A minibinder against a TetR-family regulator from Mycobacteroides abscessus

The target was a putative TetR-family transcriptional regulator from Mycobacteroides abscessus, possibly just one domain of it.

Target sequence: MDDLLKAVCVEIQRRRAAEWAKLLNPVTTGSDVAADELATILARYVSDSCNAHSVTGKLARAHHALMVIAQHRPVLHLSLAEENREHVRLLREALQRMKASASHLDAVLVSKYLTGAVAEQLAIPDAGLAPQADITALLAALT

Starting binder: MSDSEKKIKKKLEKLVERADKSEKGEEILLDFLDGVLRAAMPDDEKAEEYFEDLIKRARKALKK

In silico complex, binder last:
């Protein structure tokens, strides 16, 4: 089972990394970005993650399941920690297009919000989440 | 890497290659991987048996 779970985890992570790279490519390769523009991109990710029929939504559910399984299977800890560090690094690069002085901590906070918002929507679809407004407020606080 | 791990990786890689050539292949692949992850989750039936046993024990302790 652990060998199978490791292989599955790596494939999920490969596809999630490709999605994040594609999502943030316009921000990281373009000119400086406004906070509301970045908030729109990130809010779309949260909304897409809540669509059970989309690839983004299927990958989000798989990631959530892997995190639960990891509580009982230490074999997954290194891979998930590496994915988290890469996610934070990529988010910092995007935040630096909004604010050049964006810190590691800024990226961690945005990453934690996105992860929590998706997890809440997967578990409680009618919780009244307002990702556009929440992310806009978060990014405004960073400026 | 163990022989078991190498064999599993080869099978998954072949499945991934087939999925990437199909219009709906990624959706089918992710549904299959979801099934694997669900099989690794705690057994719901054992959880119910455990809960029922705990209820019986708690009732006895509280009647003291």

The site combined two mostly helical stretches of the target. One supplied the nonpolar L4, V8 and I12, with E11, R14 and R15 nearby. The other supplied V55, L59, A62, A65 and I69, along with the basic K58 and R61. The binder, 64 residues in three helices, initially met this surface with its first two helices. Every structure and binding outcome here came from computation, not measurement.

The first design, E5Q/E26Q, left the modelled interaction about as strong as before. Binder E5, in helix 1, had paired with target K6 but sat near the like-charged D3. Q5 instead lay against target M1 and L4 and hydrogen-bonded to the M1 backbone. In helix 2, Q26 kept target V55 but gave up the salt bridge to R15. Gains and losses may have cancelled, and the starting binder remained the current lead.

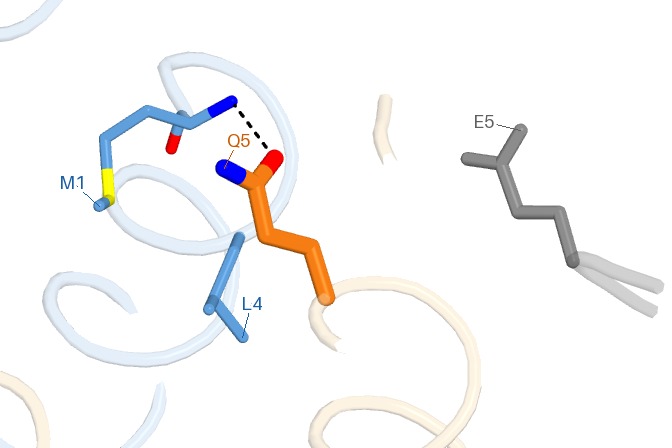
E5Q near target M1 and L4, with the old binder laid onto the new pose, the old side chain gray, the new one orange and target residues blue. Only one of the repeated predictions is pictured each time, with dashes for its possible hydrogen bonds; the description keeps to bonds found in a majority of the models.

E27V was predicted to stabilize the complex. The helix 2 glutamate had only grazed target H53 and K58, whereas valine rested against K58. Lysine has a long hydrocarbon stem beneath its charge, which probably suited a nonpolar neighbor. Elsewhere, binder D20 gained a salt bridge to target R14, and binder E5 left target D3 and K6. This design became the current lead.

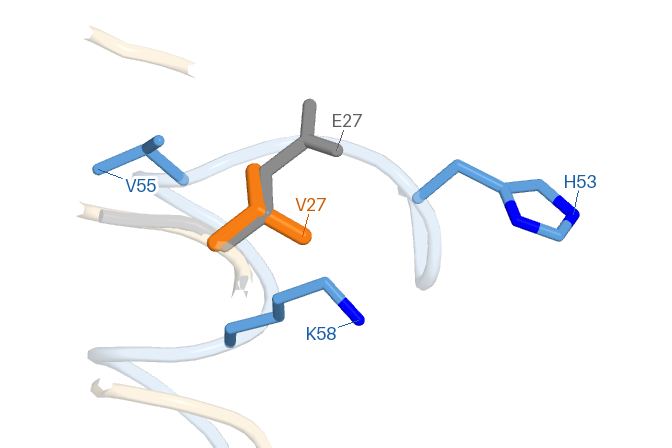
E27V with target H53, V55 and K58.

For E5Q/L30Y/D34E, the predicted effect was strongly positive. In helix 2, Y30 kept the leucine's contacts with target V55, K58 and L59 and also reached R15, spanning both stretches of the site. D34 had lacked a steady partner, but glutamate, one carbon longer, met target R61 and A62 and formed a salt bridge with R61. Q5 added packing against target M1 and L4. Greater reach plausibly helped, although no mutation was tested alone. All three were carried forward.

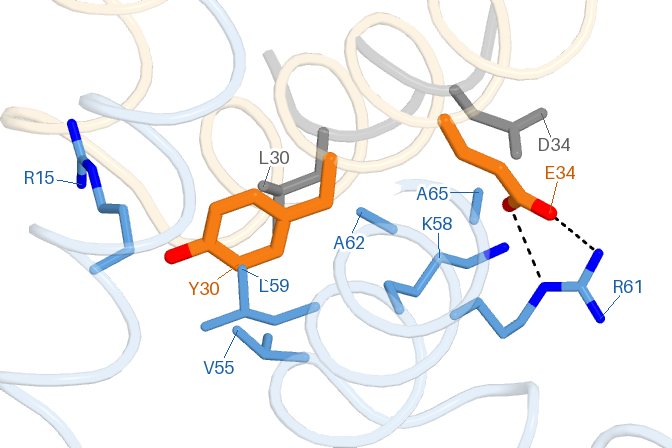
L30Y and D34E with target R15, V55, K58, L59, R61 and A62.

E26N/L29F was computed to be highly unfavorable. In the current lead, binder E26 lay against target V55, and binder L29 only brushed E11 and R15. The variant could not be placed reliably on the target, so its contacts were unknown. The larger ring may have crowded the interface, or asparagine may have weakened helix 2. Neither mutation was kept.

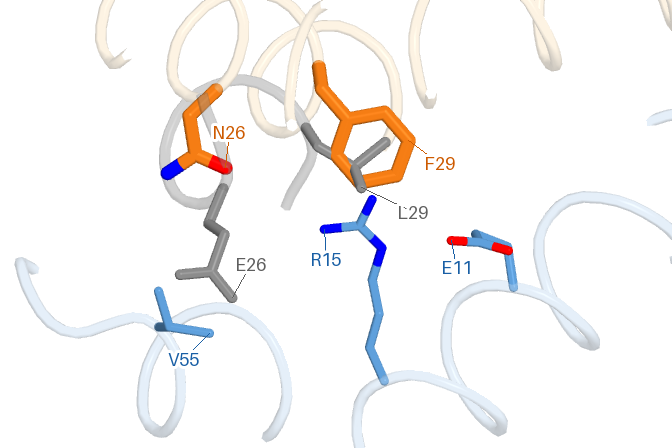
L29F and E26N with target E11, R15 and V55.

With I8L/D20Q/V36A, the modelled interaction got much weaker. Binder I8 and V36 had covered target L4 and V8, respectively, and D20 had paired with target R15. No dependable binding arrangement emerged. Removing a charge while reshaping nonpolar contacts could explain this, but the effects could not be separated. The current lead stood.

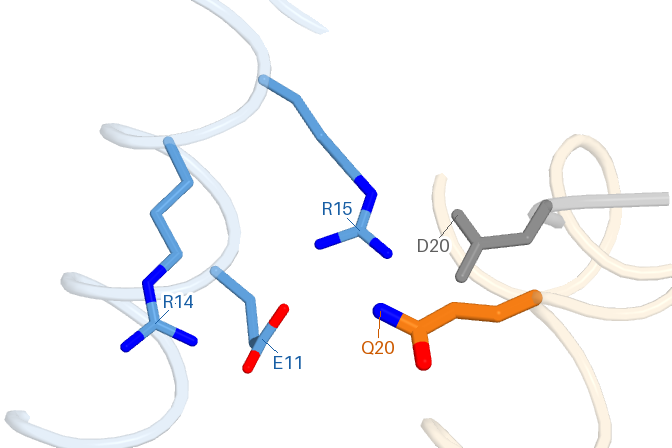
D20Q with target E11, R14 and R15.

M41H/D44P was expected to reduce affinity. At the end of helix 2, M41 had covered target A65, V68 and I69, while D44 in helix 3 touched target M1 and formed a salt bridge with R73. Neither replacement held a steady contact. Histidine is more polar and less flexible than methionine, and proline has no charge to offer arginine, so both probably suited this end of the site less well. The pair was dropped.

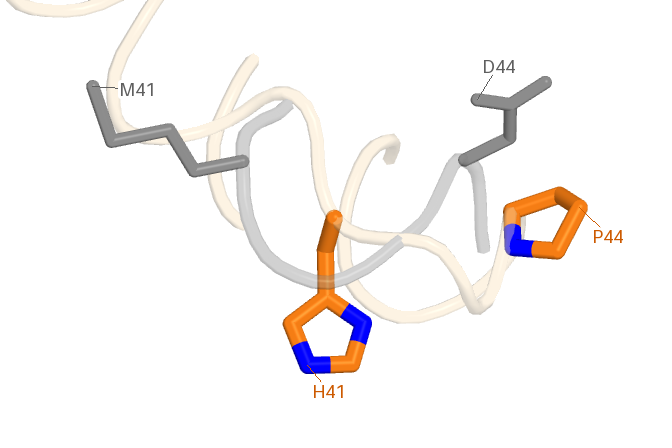
M41H and D44P, with the old binder laid onto the new pose.

D20W/L37I/F51H was predicted to destabilize the complex severely. Binder D20 had paired with target R15, L37 had sat among target V8, A65 and L66, and F51 had reached from helix 3 to target M1 and L4. The variant had no trustworthy pose and was set aside. The lost charge, altered branching and more polar ring were all possible causes.

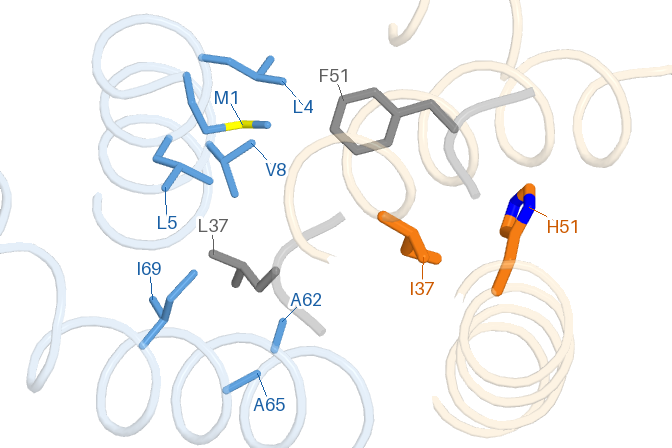
L37I and F51H near target M1, L4, V8 and A65, with the variant laid onto the earlier design's pose.

The predicted effect of V16I/E26D/V36I was strongly negative. The original residues had contacted target E11, V55 and V8, respectively, and the variant found no convincing placement. Each mutation added or removed just one carbon, a reminder that keeping a side chain's chemical class need not preserve its fit. The current lead was unchanged.

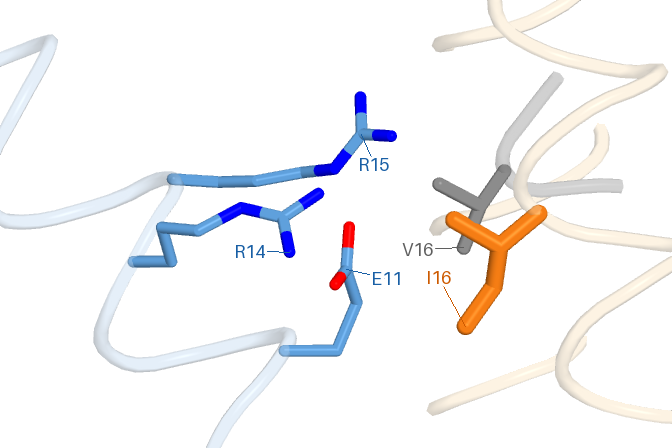
V16I with target E11, R14 and R15.

E48L made the modelled interaction much weaker. In helix 3, leucine settled against target M1, which the glutamate had scarcely reached. Meanwhile, binder Q5 lost its packing against target M1 and L4, and binder R38 lost target A65. The new contact may have displaced more useful ones, and the mutation was not retained.

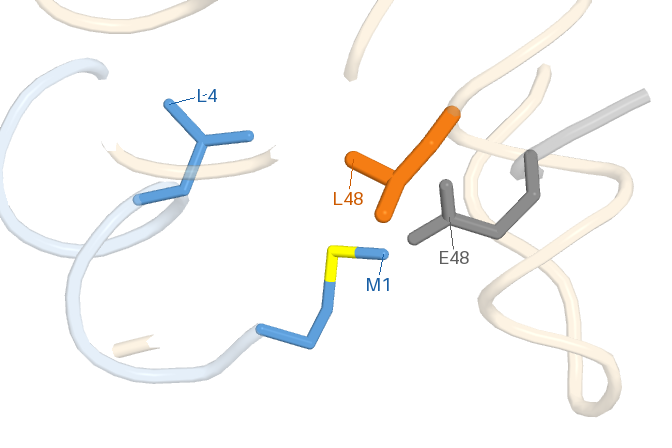
E48L with target M1 and L4.

A19P/E34R/F51S was expected to reduce affinity sharply. Binder A19 had only skimmed target R15, but proline tends to disrupt a helix. E34R put a positive charge where glutamate had paired with target R61, and F51S removed the ring covering target M1 and L4. Without a reliable pose, any of these could have been responsible. None was carried forward.

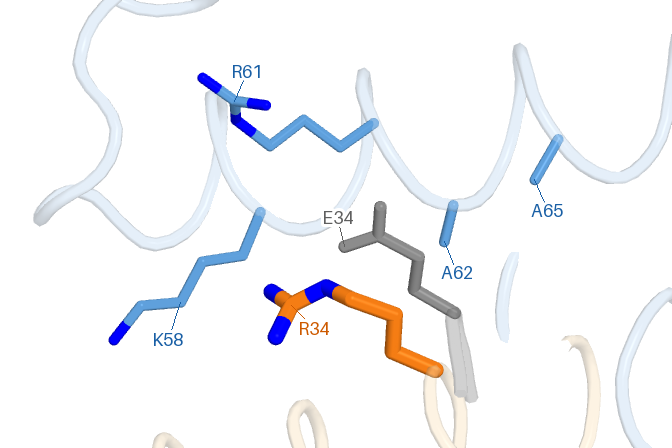
E34R with target K58, R61, A62 and A65.

E26L/L29N was computed to be very unfavorable and was discarded. Binder E26 had touched target V55, with binder L29 at the fringe of E11 and R15, and the new contacts could not be established. Asparagine, aspartate and leucine at position 26 had now all accompanied large losses, but always beside other mutations, and glutamine had been tolerated earlier. Glutamate was therefore not shown to be essential.

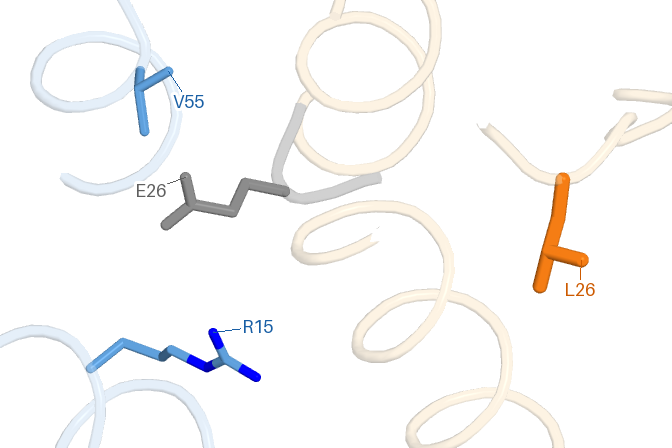
E26L near target R15 and V55, with the variant laid onto the earlier design's pose.

I8F/V16T was predicted to destabilize the complex greatly. In helix 1, F8 kept target L4 and added V8, while T16 kept target E11 and added a backbone hydrogen bond to R15. Binder M1 lost its contact with target D3. These changes did not explain so large a setback. The current lead stayed.

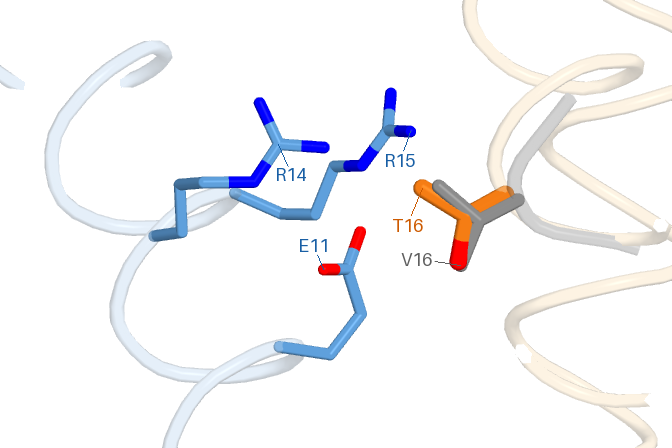
V16T with target E11, R14 and R15.

M1K, at the binder's amino terminus, had a strongly negative predicted effect. Methionine had rested against target D3, and lysine found no lasting partner despite its complementary charge. Binder E23 and E26 lost target V55 and binder D31 lost its packing against K58, while contacts appeared at target L4 and L5. This suggested a shift of the whole binder. The mutation was left behind.

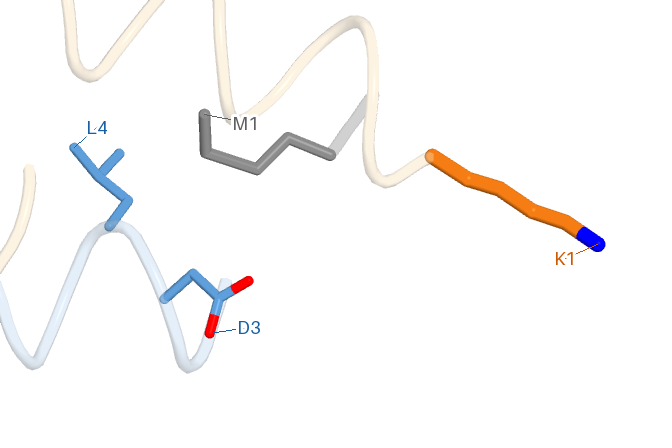
Binder M1K with target D3 and L4.

V16S/L33M was expected to enhance affinity. Valine had merely leaned on target E11, whereas S16 hydrogen-bonded to E11, R14 and R15. In helix 2, M33 kept the leucine's contacts with target V8 and I12 and extended to E11. A small hydroxyl side chain plausibly suited the charged cluster, and a flexible nonpolar one the patch beside it. Threonine at 16 had been part of a losing pair, so a hydroxyl alone was no guarantee. Both mutations entered the current lead, their separate contributions unknown.

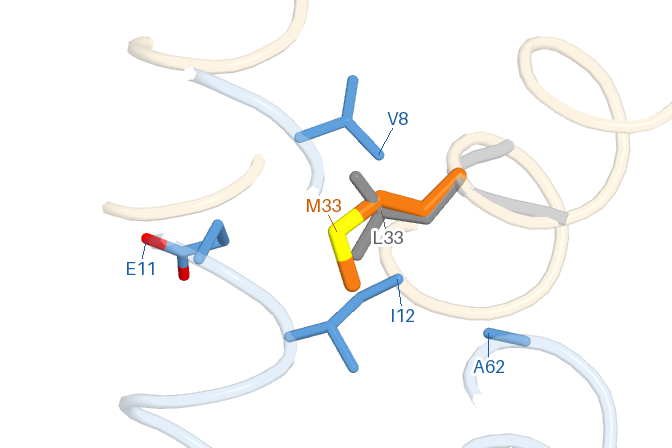
L33M with target V8, E11, I12 and A62.

With V27L/P42L/D53T, the modelled interaction got stronger. L27 retained target K58 and also reached V55. Binder positions 42, in a loop, and 53, in helix 3, had no persistent target contact before or after. The longer nonpolar side chain at 27 was the most visible explanation, although the others could have acted through the binder's fold. All three were kept.

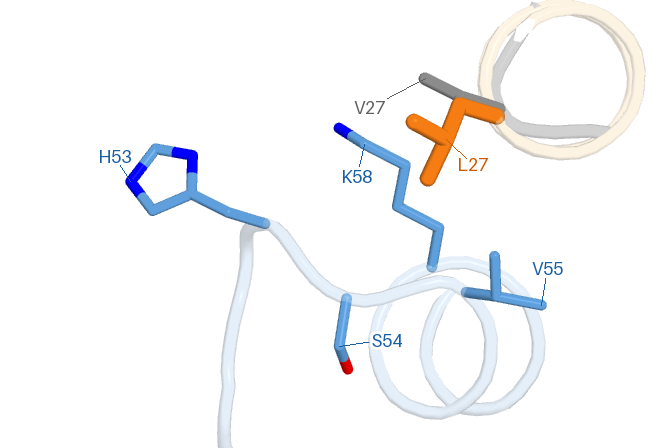
V27L with target H53, S54, V55 and K58.

M33Q was computed to be strongly unfavorable. Methionine had lain against target V8, E11 and I12, and the glutamine variant yielded no credible pose. The two side chains are similar in length, so this single mutation pointed to polarity: an amide is costly to bury against valine and isoleucine, whose side chains cannot hydrogen-bond. M33 stayed.

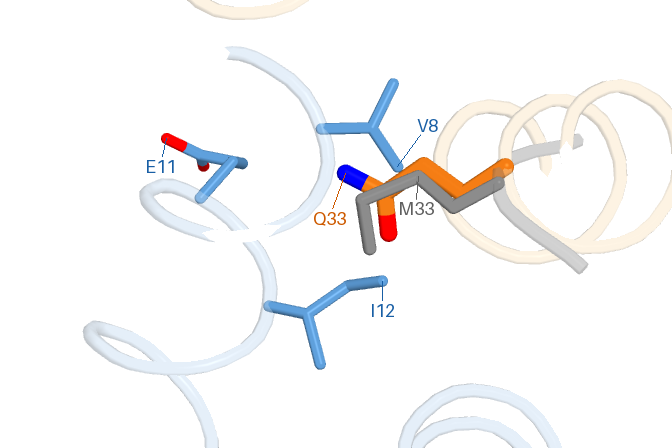
M33Q with target V8, E11 and I12.

E34K/R38Y/D44E was expected to reduce affinity greatly. K34 still touched target R61 and A62 but lost the salt bridge. Y38 kept target A65, and E44 kept target M1 and the salt bridge to R73. Farther away, binder Q5 lost its hold on target M1. Charge reversal beside R61 was a likely cause, consistent with the design containing E34R, though neither isolated it. These mutations were not adopted.

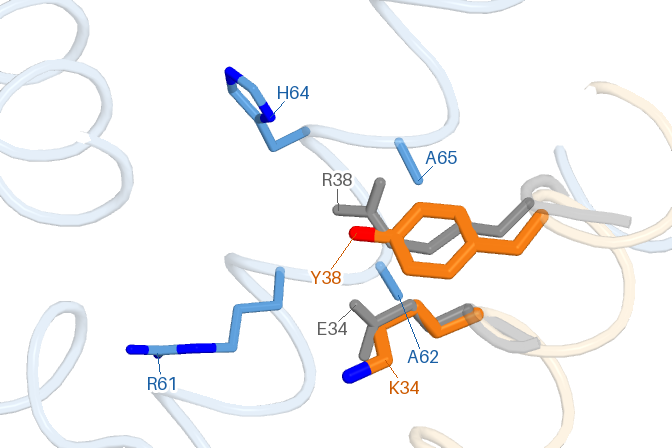
E34K and R38Y with target R61, A62, H64 and A65.

The best design overall was the one produced by V27L/P42L/D53T. It differed from the start by E5Q/V16S/E27L/L30Y/L33M/D34E/P42L/D53T, and its modelled interaction was much stronger, with a confidently predicted interface.

Final binder: MSDSQKKIKKKLEKLSERADKSEKGELILYDFMEGVLRAAMLDDEKAEEYFETLIKRARKALKK

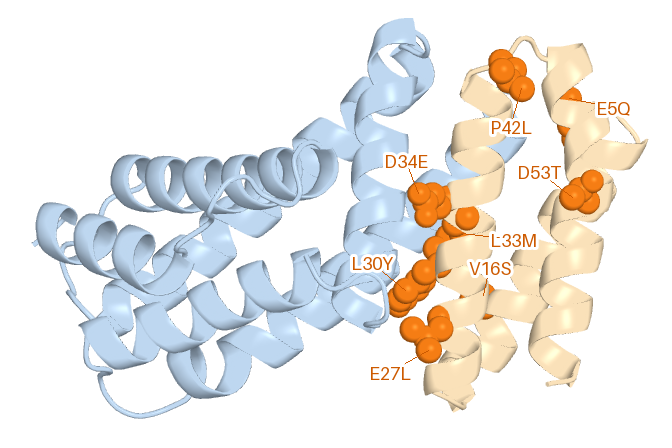
The final complex, with the target pale blue, the binder pale orange and side chains that differ from the start as orange spheres.

Against this target, the predictions favored a largely nonpolar face on binder helix 2: leucine at 27 against target V55 and K58, tyrosine at 30 spanning R15 and L59, methionine at 33 over V8 and I12, and leucine at 37 and methionine at 41 around A65. Binder Q5, I8 and F51 covered target L4, and binder L12 lay against A7, V8 and E11. Around this core, they favored a small hydrogen-bonding residue at binder position 16 and acidic residues at 20, 31, 34 and 44, facing target R14 and R15, K58, R61 and R73, respectively.

The clearest things to avoid, each predicted from a single mutation, were a polar amide at binder position 33, lysine at 1 and leucine at 48. With less certainty, because the mutations came in groups, the predictions also disfavored a positive charge at 34, removal of the acids at 20 and 44, polar replacements at 41 and 51, and proline in the helices.